A minibinder for a Leptotrichiaceae protein tyrosine/serine phosphatase

The target was a protein tyrosine/serine phosphatase from Leptotrichiaceae, or possibly one domain of it.

Target sequence: MKKTILLLLLALSCYIYSSETALLISKEKNMYKIDGGVYRSQQLESEDLSIINELGIKTIINLRFFNRDKDKKIFKETDLILINNPLKTWNITPKEVAQILYDIEKSKENGAVLFHCYHGSDRTGLISGMYRIIYQDYEIDEALLELVQGSYGFHKIWSNIPKMFNENTVTEIKNEIFNLKNQKLKILD

Starting binder, 63 residues: MTEAKRRFIARVYDRVRREHPDAGDDQMDLLFLIVARLALATGLVTSADVAEFFEELYAGPDQ

Predicted structure:
């Protein structure tokens, strides 16, 4: 009985530790796997095309507000689907987050998807945290812990981002995703 | 923000640009972070003030 309880506690500890940091793919590129076919990173360059192809990534979502054309310039001669959903790091709305999560969900139909900003830390961390909550049933505090302490390099001057990790904001994001799905259905009619 | 704060942030930005003369449009996120850290360290301005400066400096595609 004591050995069984100890094994369960050890398994729980391993699970909790794993939940705080996604699966590392490349430390140099701040690249991690957060779900089957879903990746996060810093700004990629042309040299990264080989790992993009190896991972089966078909869609890249650029979250940069400045430099929003970067991916289209460097991946111009590829078959990658390149989306820009720009986020102002200092002022991000639930509607903007919802659009990005909806685009991730849709993009998985074509293959794996990667989303990124410049550092892969702040805007990318927000989207990853909300993905955890909404699609992976993470508790809000678990996702917030991963954002801040997950070794992705979150910059504490962006205090607006952790403040979004609350029930009201998550509910707004869910409602906006629902609205986007209903808009798609109307267009198909 | 006040005009005094705007001029202060502009001086910090100009200094950062002189120290990074090769910084192009593809490094605006980095420039923003550097300017924000330097300007905020003085206690004279907020992150919102620095963000307002950068929004005025660099308009989005819709203006």
């Amino acid at each position: 009985m004591k050995k069984t309880i100890l094994l369960l506690l050890l398994a729980l500890s391993c699970y909790i530790y794993s939940s705080e940091t996604a699966l590392l793919i490349s430390k140099e590129k701040n690249m991690y796997k957060i779900d089957g076919g879903v990746y996060r990173s810093q700004q990629l360059e042309s040299e990264d095309l080989s790992i993009i192809n190896e991972l089966g990534i078909k869609t890249i979502i650029n979250l940069r507000f400045f430099n929003r054309d970067k991916d289209k310039k460097i991946f111009k001669e590829t078959d990658l689907i390149l989306i820009n959903n720009p986020l102002k790091t200092w002022n991000i709305t639930p509607k903007e987050v919802a659009q990005i999560l909806y685009d991730i969900e849709k993009s998985k139909e074509n293959g794996a998807v990667l989303f990124h900003c410049y550092h892969g830390s702040d805007r990318t961390g927000l989207i990853s945290g909300m993905y955890r909550i909404i699609y992976q049933d993470y508790e809000i505090d678990e996702a917030l812990l991963e954002l801040v302490q997950g070794s992705y390099g979150f910059h504490k001057i962006w205090s607006n981002i952790p403040k979004m990790f609350n029930e009201n904001t998550v509910t707004e994001i869910k409602n906006e995703i629902f609205n986007l799905k209903n808009q798609k259905l109307k267009i198909l009619d | 923000m006040t005009e005094a704060k705007r001029r202060f942030i502009a001086r910090v930005y100009d200094r950062v640009r002189r120290e990074h003369p090769d910084a192009g449009d593809d490094q605006m996120d980095l420039l923003f972070l550097i300017v924000a850290r330097l300007a905020l360290a003085t206690g004279l301005v907020t992150s919102a003030d620095v963000a307002e400066f950068f929004e005025e400096l660099y308009a989005g595609p819709d203006q």

The site lay mostly in target loops, where aromatic residues such as F66, W90, Y118 and W158 mixed with the basic R64, K88 and R123. The binder faced it with helices 2 and 3. All structures and binding outcomes here were computed, not measured. Each candidate was built on, and compared with, the best design at that point, called the reference.

Candidate 1. D29S shortened a helix 2 aspartate that formed salt bridges with target R64 and R123 and lay against F66 and Y118. The predicted verdict was a severely impaired binder. The variant could not be placed reliably on the target, probably because a neutral serine could not balance the arginines.

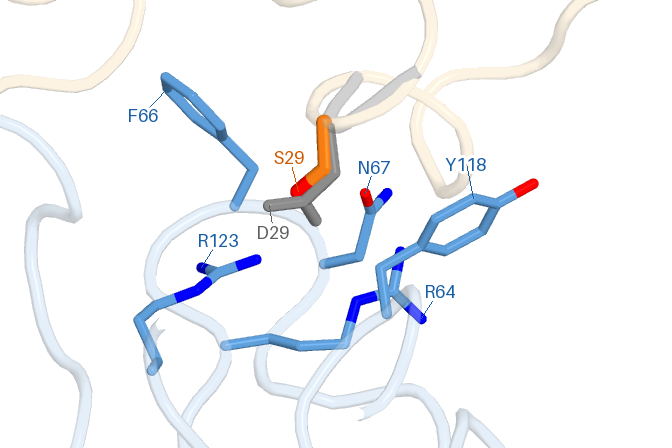
D29S laid onto the reference pose near target R64 and R123, with the old side chain gray, the new one orange and target residues blue. Here and below, any dashes link polar atoms that lie close in one sampled model; a bond that most other predictions lack is treated as absent in the text.

Candidate 2. D29R reversed the charge of the same residue beside target R64 and R123. The prediction seemed to leave affinity far lower. Again no dependable pose emerged, and repulsion among the arginines was a likely cause.

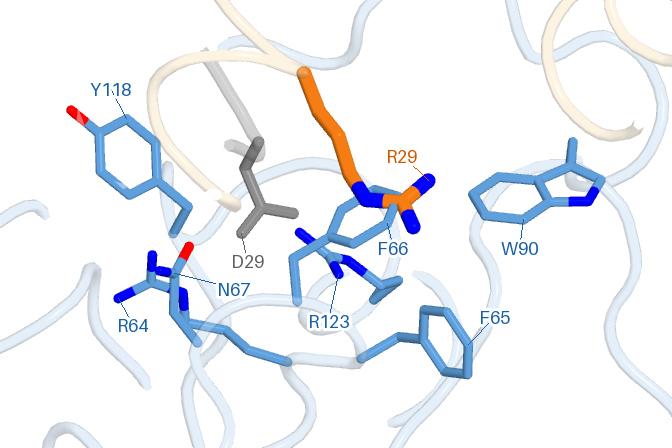
D29R laid onto the reference pose near target R64, Y118 and R123.

Candidate 3. P61Y replaced a loop proline that had no consistent contact with the target. With it introduced, binding was expected to improve, and this became the reference. Y61 rested on target F65, suggesting a useful aromatic extension of the interface. Contacts shifted elsewhere too: binder L33 gained target I157 and W158, while binder F32 lost W158.

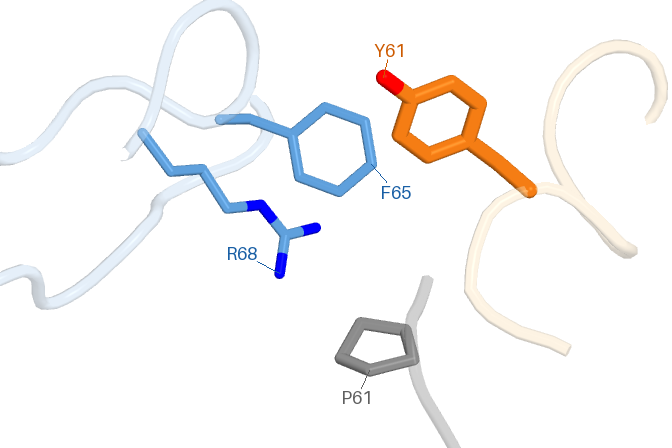
P61Y near target F65 and R68, with the old binder laid onto the new pose.

Candidate 4. E55I removed a helix 3 glutamate that made a salt bridge with target K88 and a hydrogen bond to W90. Affinity was estimated to be higher than the reference's, and the replacement was kept. I55 packed against target F65 and F66, and covering those rings may have been worth more than the polar pairs given up.

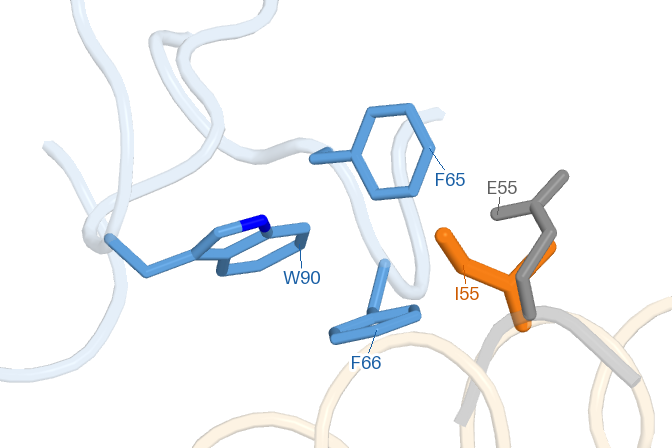
E55I near target F65, F66 and W90, with the old binder laid onto the new pose.

Candidate 5. S47F enlarged a helix 3 serine that only grazed target W90. The computed effect on binding was strongly unfavorable, and serine stayed. F47 lay against target I157 and W158, reasonable partners for a phenyl ring, so the contacts did not explain the result.

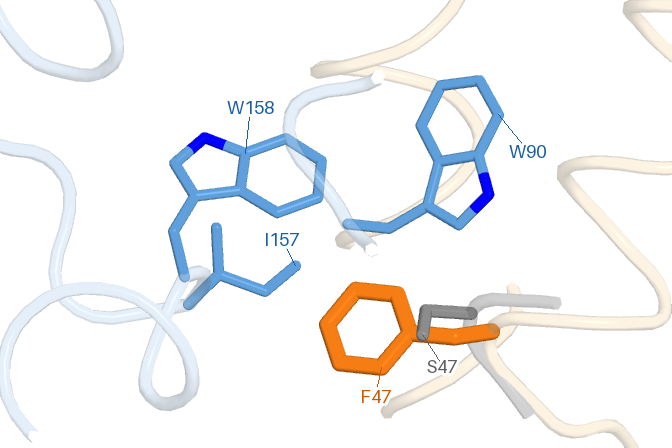
S47F beside target W90, I157 and W158.

Candidate 6. F32L, L33I and I55D came together. In helix 2, F32 had touched target F66, W90 and W158, and L33 target H155 and W158; in helix 3, I55 had covered target F65 and F66. On introducing all three, we saw tighter predicted binding, and all were carried forward. L32 retained F66 and W90, I33 kept the leucine's partners, and D55 hydrogen-bonded to target W90 and N91. Binder D26 also gained a salt bridge with target R64. This comparison alone could not assign credit to any one replacement.

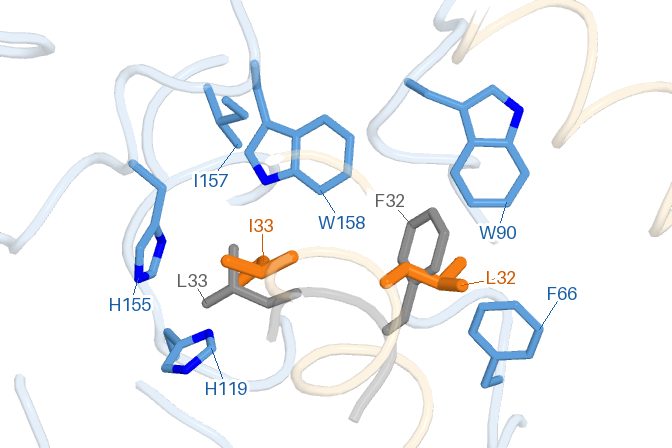
F32L and L33I among target F66, W90, H155 and W158.

Candidate 7. L30Y replaced a helix 2 leucine that just brushed target H119. The modelled verdict was an equivalent binder, and leucine stayed. Y30 made only glancing contact with target Y118 and H119, so the position was probably too peripheral for the ring to matter.

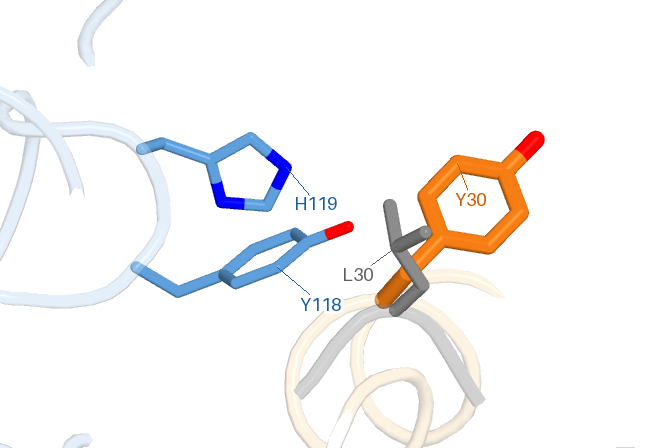
L30Y beside target Y118 and H119.

Candidate 8. Y58I removed a helix 3 ring that sat against target F65, F66 and W90. This seemed to leave predicted affinity about where it was, and the reference stood. I58 kept those partners and added target K88, while binder D55 lost its hydrogen bond to target N91. Aliphatic packing apparently served about as well as aromatic packing here.

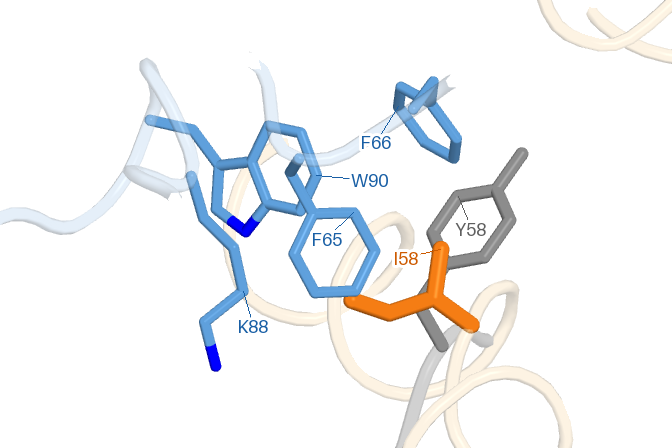
Y58I among target F65, F66, K88 and W90.

Candidate 9. D29W put an indole in place of the carboxylate paired with target R64 and R123. With it introduced, binding was expected to weaken greatly, and aspartate was retained. W29 touched target T89, Y118, R123 and W158 and hydrogen-bonded to H119, but the broader contact apparently could not make up for the lost salt bridges.

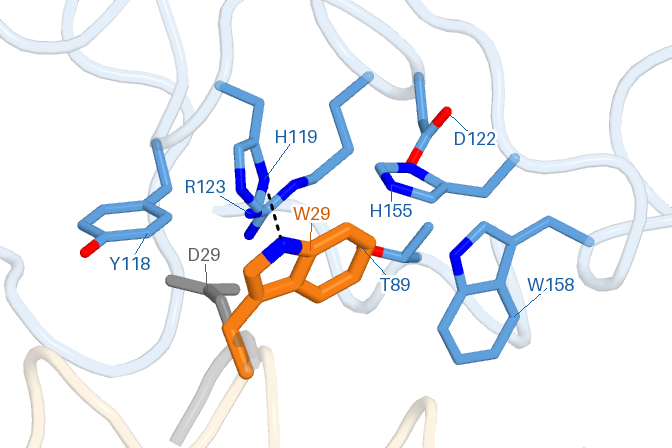
D29W among target T89, Y118, H119, R123 and W158.

Candidate 10. L32F restored the original phenylalanine where leucine packed against target F66 and W90. Affinity was estimated to be far below that of the reference, which kept L32. F32 reached the same partners, but other binder residues lost contacts: L40 with target I157, Y58 with W90, and Y61 with F66. The larger ring may have disturbed the seating of the binder. This reversion isolated position 32 and indicated that leucine mattered in this background.

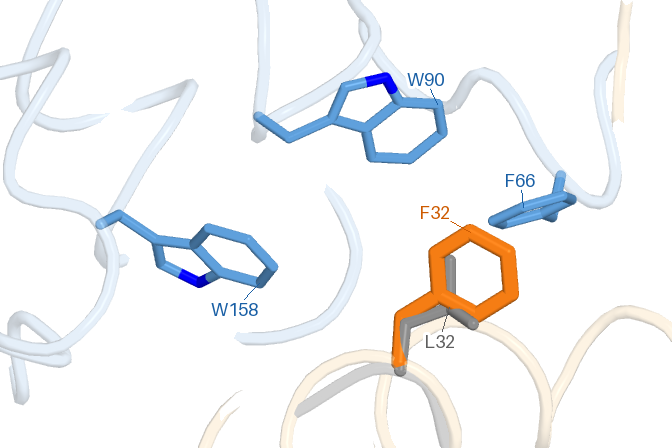
L32F beside target F66, W90 and W158.

Candidate 11. D55W replaced the aspartate that hydrogen-bonded to target W90 and N91. The computed call on binding was strongly unfavorable, and it was set aside. W55 leaned on N91 without either bond, and binder R37, A51 and Y58 lost target I157, W90 and F65, respectively. Since isoleucine had done well here without those bonds, excess bulk was a likely part of the cause.

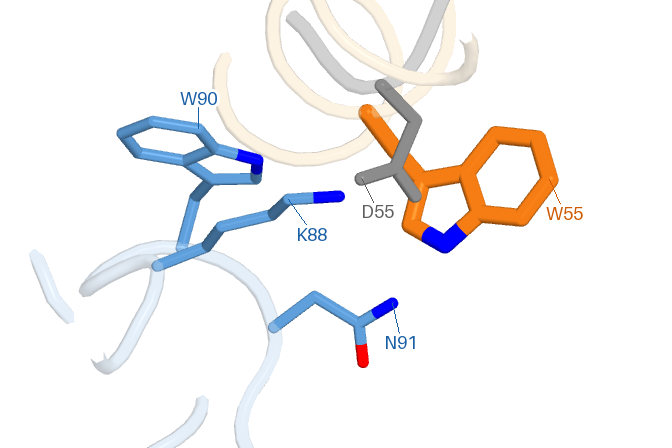
D55W near target K88, W90 and N91.

Candidate 12. F54L trimmed a helix 3 side chain lying against target W90 and W158. On introducing it, we saw roughly steady predicted binding, and phenylalanine stayed. L54 held only W90, but binder A36 now reached target W158, which may have compensated.

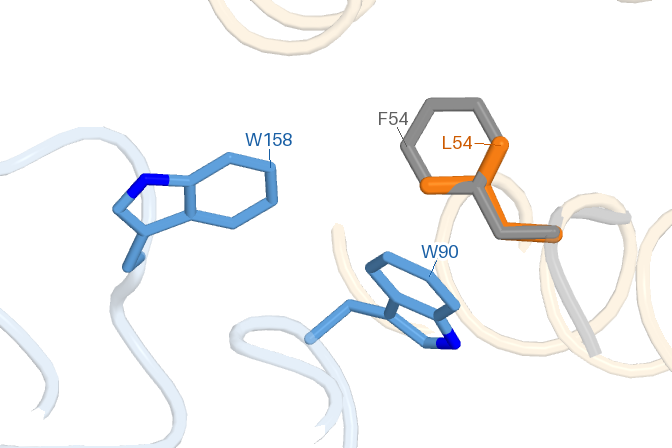
F54L beside target W90 and W158.

Candidate 13. D29T put a similarly sized, neutral residue at the position facing target R64, R123 and Y118. The predicted verdict was a badly impaired binder, and the reference was unchanged. No trustworthy pose was obtained. Taken with serine, arginine and tryptophan, this pointed to negative charge as the requirement at position 29.

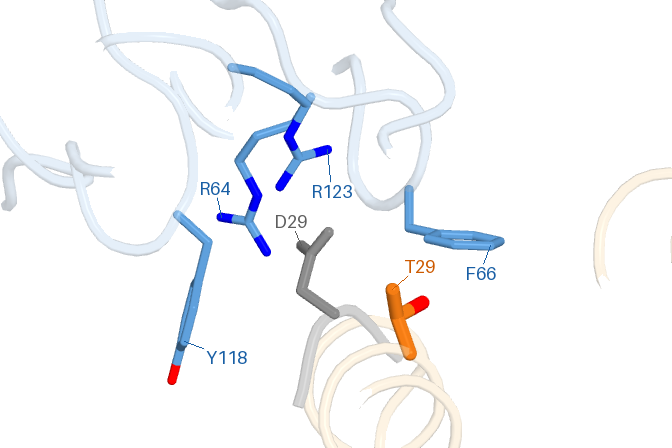
D29T laid onto the reference pose near target R64, Y118 and R123.

Candidate 14. S47N replaced a serine that by then hydrogen-bonded to target S159. Modelled affinity seemed to remain much where it was, and the replacement was not kept. N47 bonded instead to the backbone of target I157, plausibly an even exchange.

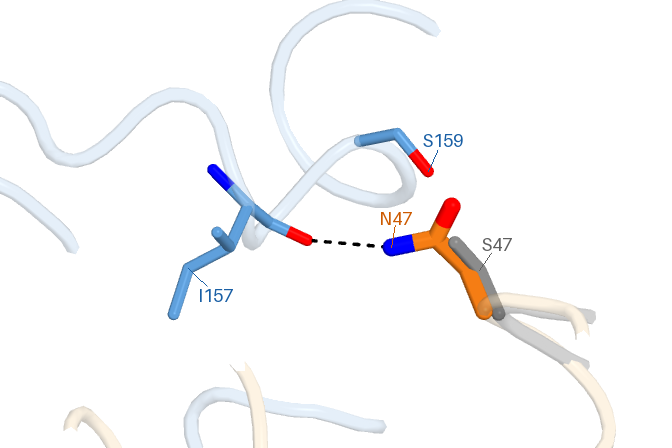
S47N near target I157 and S159.

Candidate 15. S47F exchanged that same serine, with its hydrogen bond to target S159, for a phenyl ring. With it introduced, binding was expected to improve, and this became the reference. F47 settled against target W90, W158 and N160. The same replacement had fared far worse in candidate 5, before F32L, L33I and I55D. Together those changes may have positioned helix 3 so that the ring could engage both tryptophans.

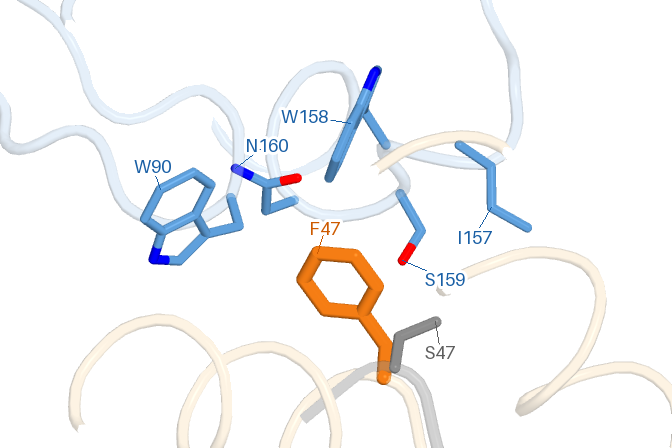
S47F among target W90, W158, S159 and N160.

Candidate 15 was the best design overall, predicted to bind far better than the start and with a confidently modelled interface. Relative to the start it carried F32L, L33I, S47F, E55D and P61Y.

Final binder: MTEAKRRFIARVYDRVRREHPDAGDDQMDLLLIIVARLALATGLVTFADVAEFFDELYAGYDQ

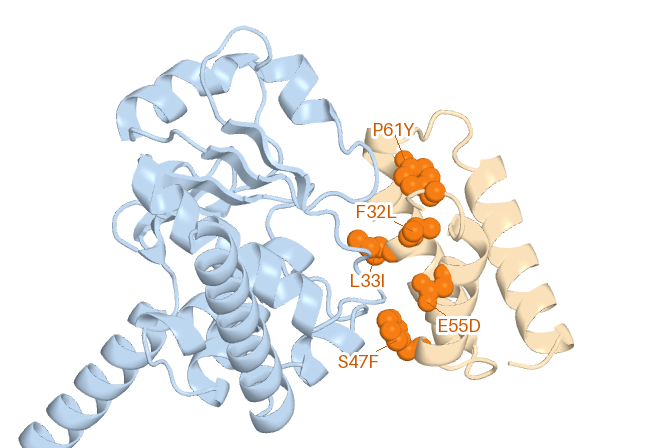
The whole final complex, with the target pale blue, the binder pale orange and side chains that differ from the start as orange spheres.

The predictions favored a binder that offered acids to the target's basic residues and well-fitted hydrophobic side chains to its aromatic loops. The clearest preference was aspartate at binder position 29, paired in the final model with target R123, while neighboring D26 engaged target R64 and K70. They also favored leucine at 32 against target F66 and W90, tyrosine at 61 against F65, and phenylalanine at 47 against W90 and W158, the last only in the background containing L32, I33 and D55.

Binder position 55 suited a compact residue, either isoleucine for packing or aspartate for hydrogen bonds, although the gain from I55D, like that from L33I, was never isolated. Positions 54 and 58 accepted aromatic or aliphatic side chains, and 30 took leucine or tyrosine about equally. The predictions argued against removing or reversing the charge at 29, against phenylalanine at 32 and tryptophan at 55, and against assuming that a replacement would behave alike in different backgrounds.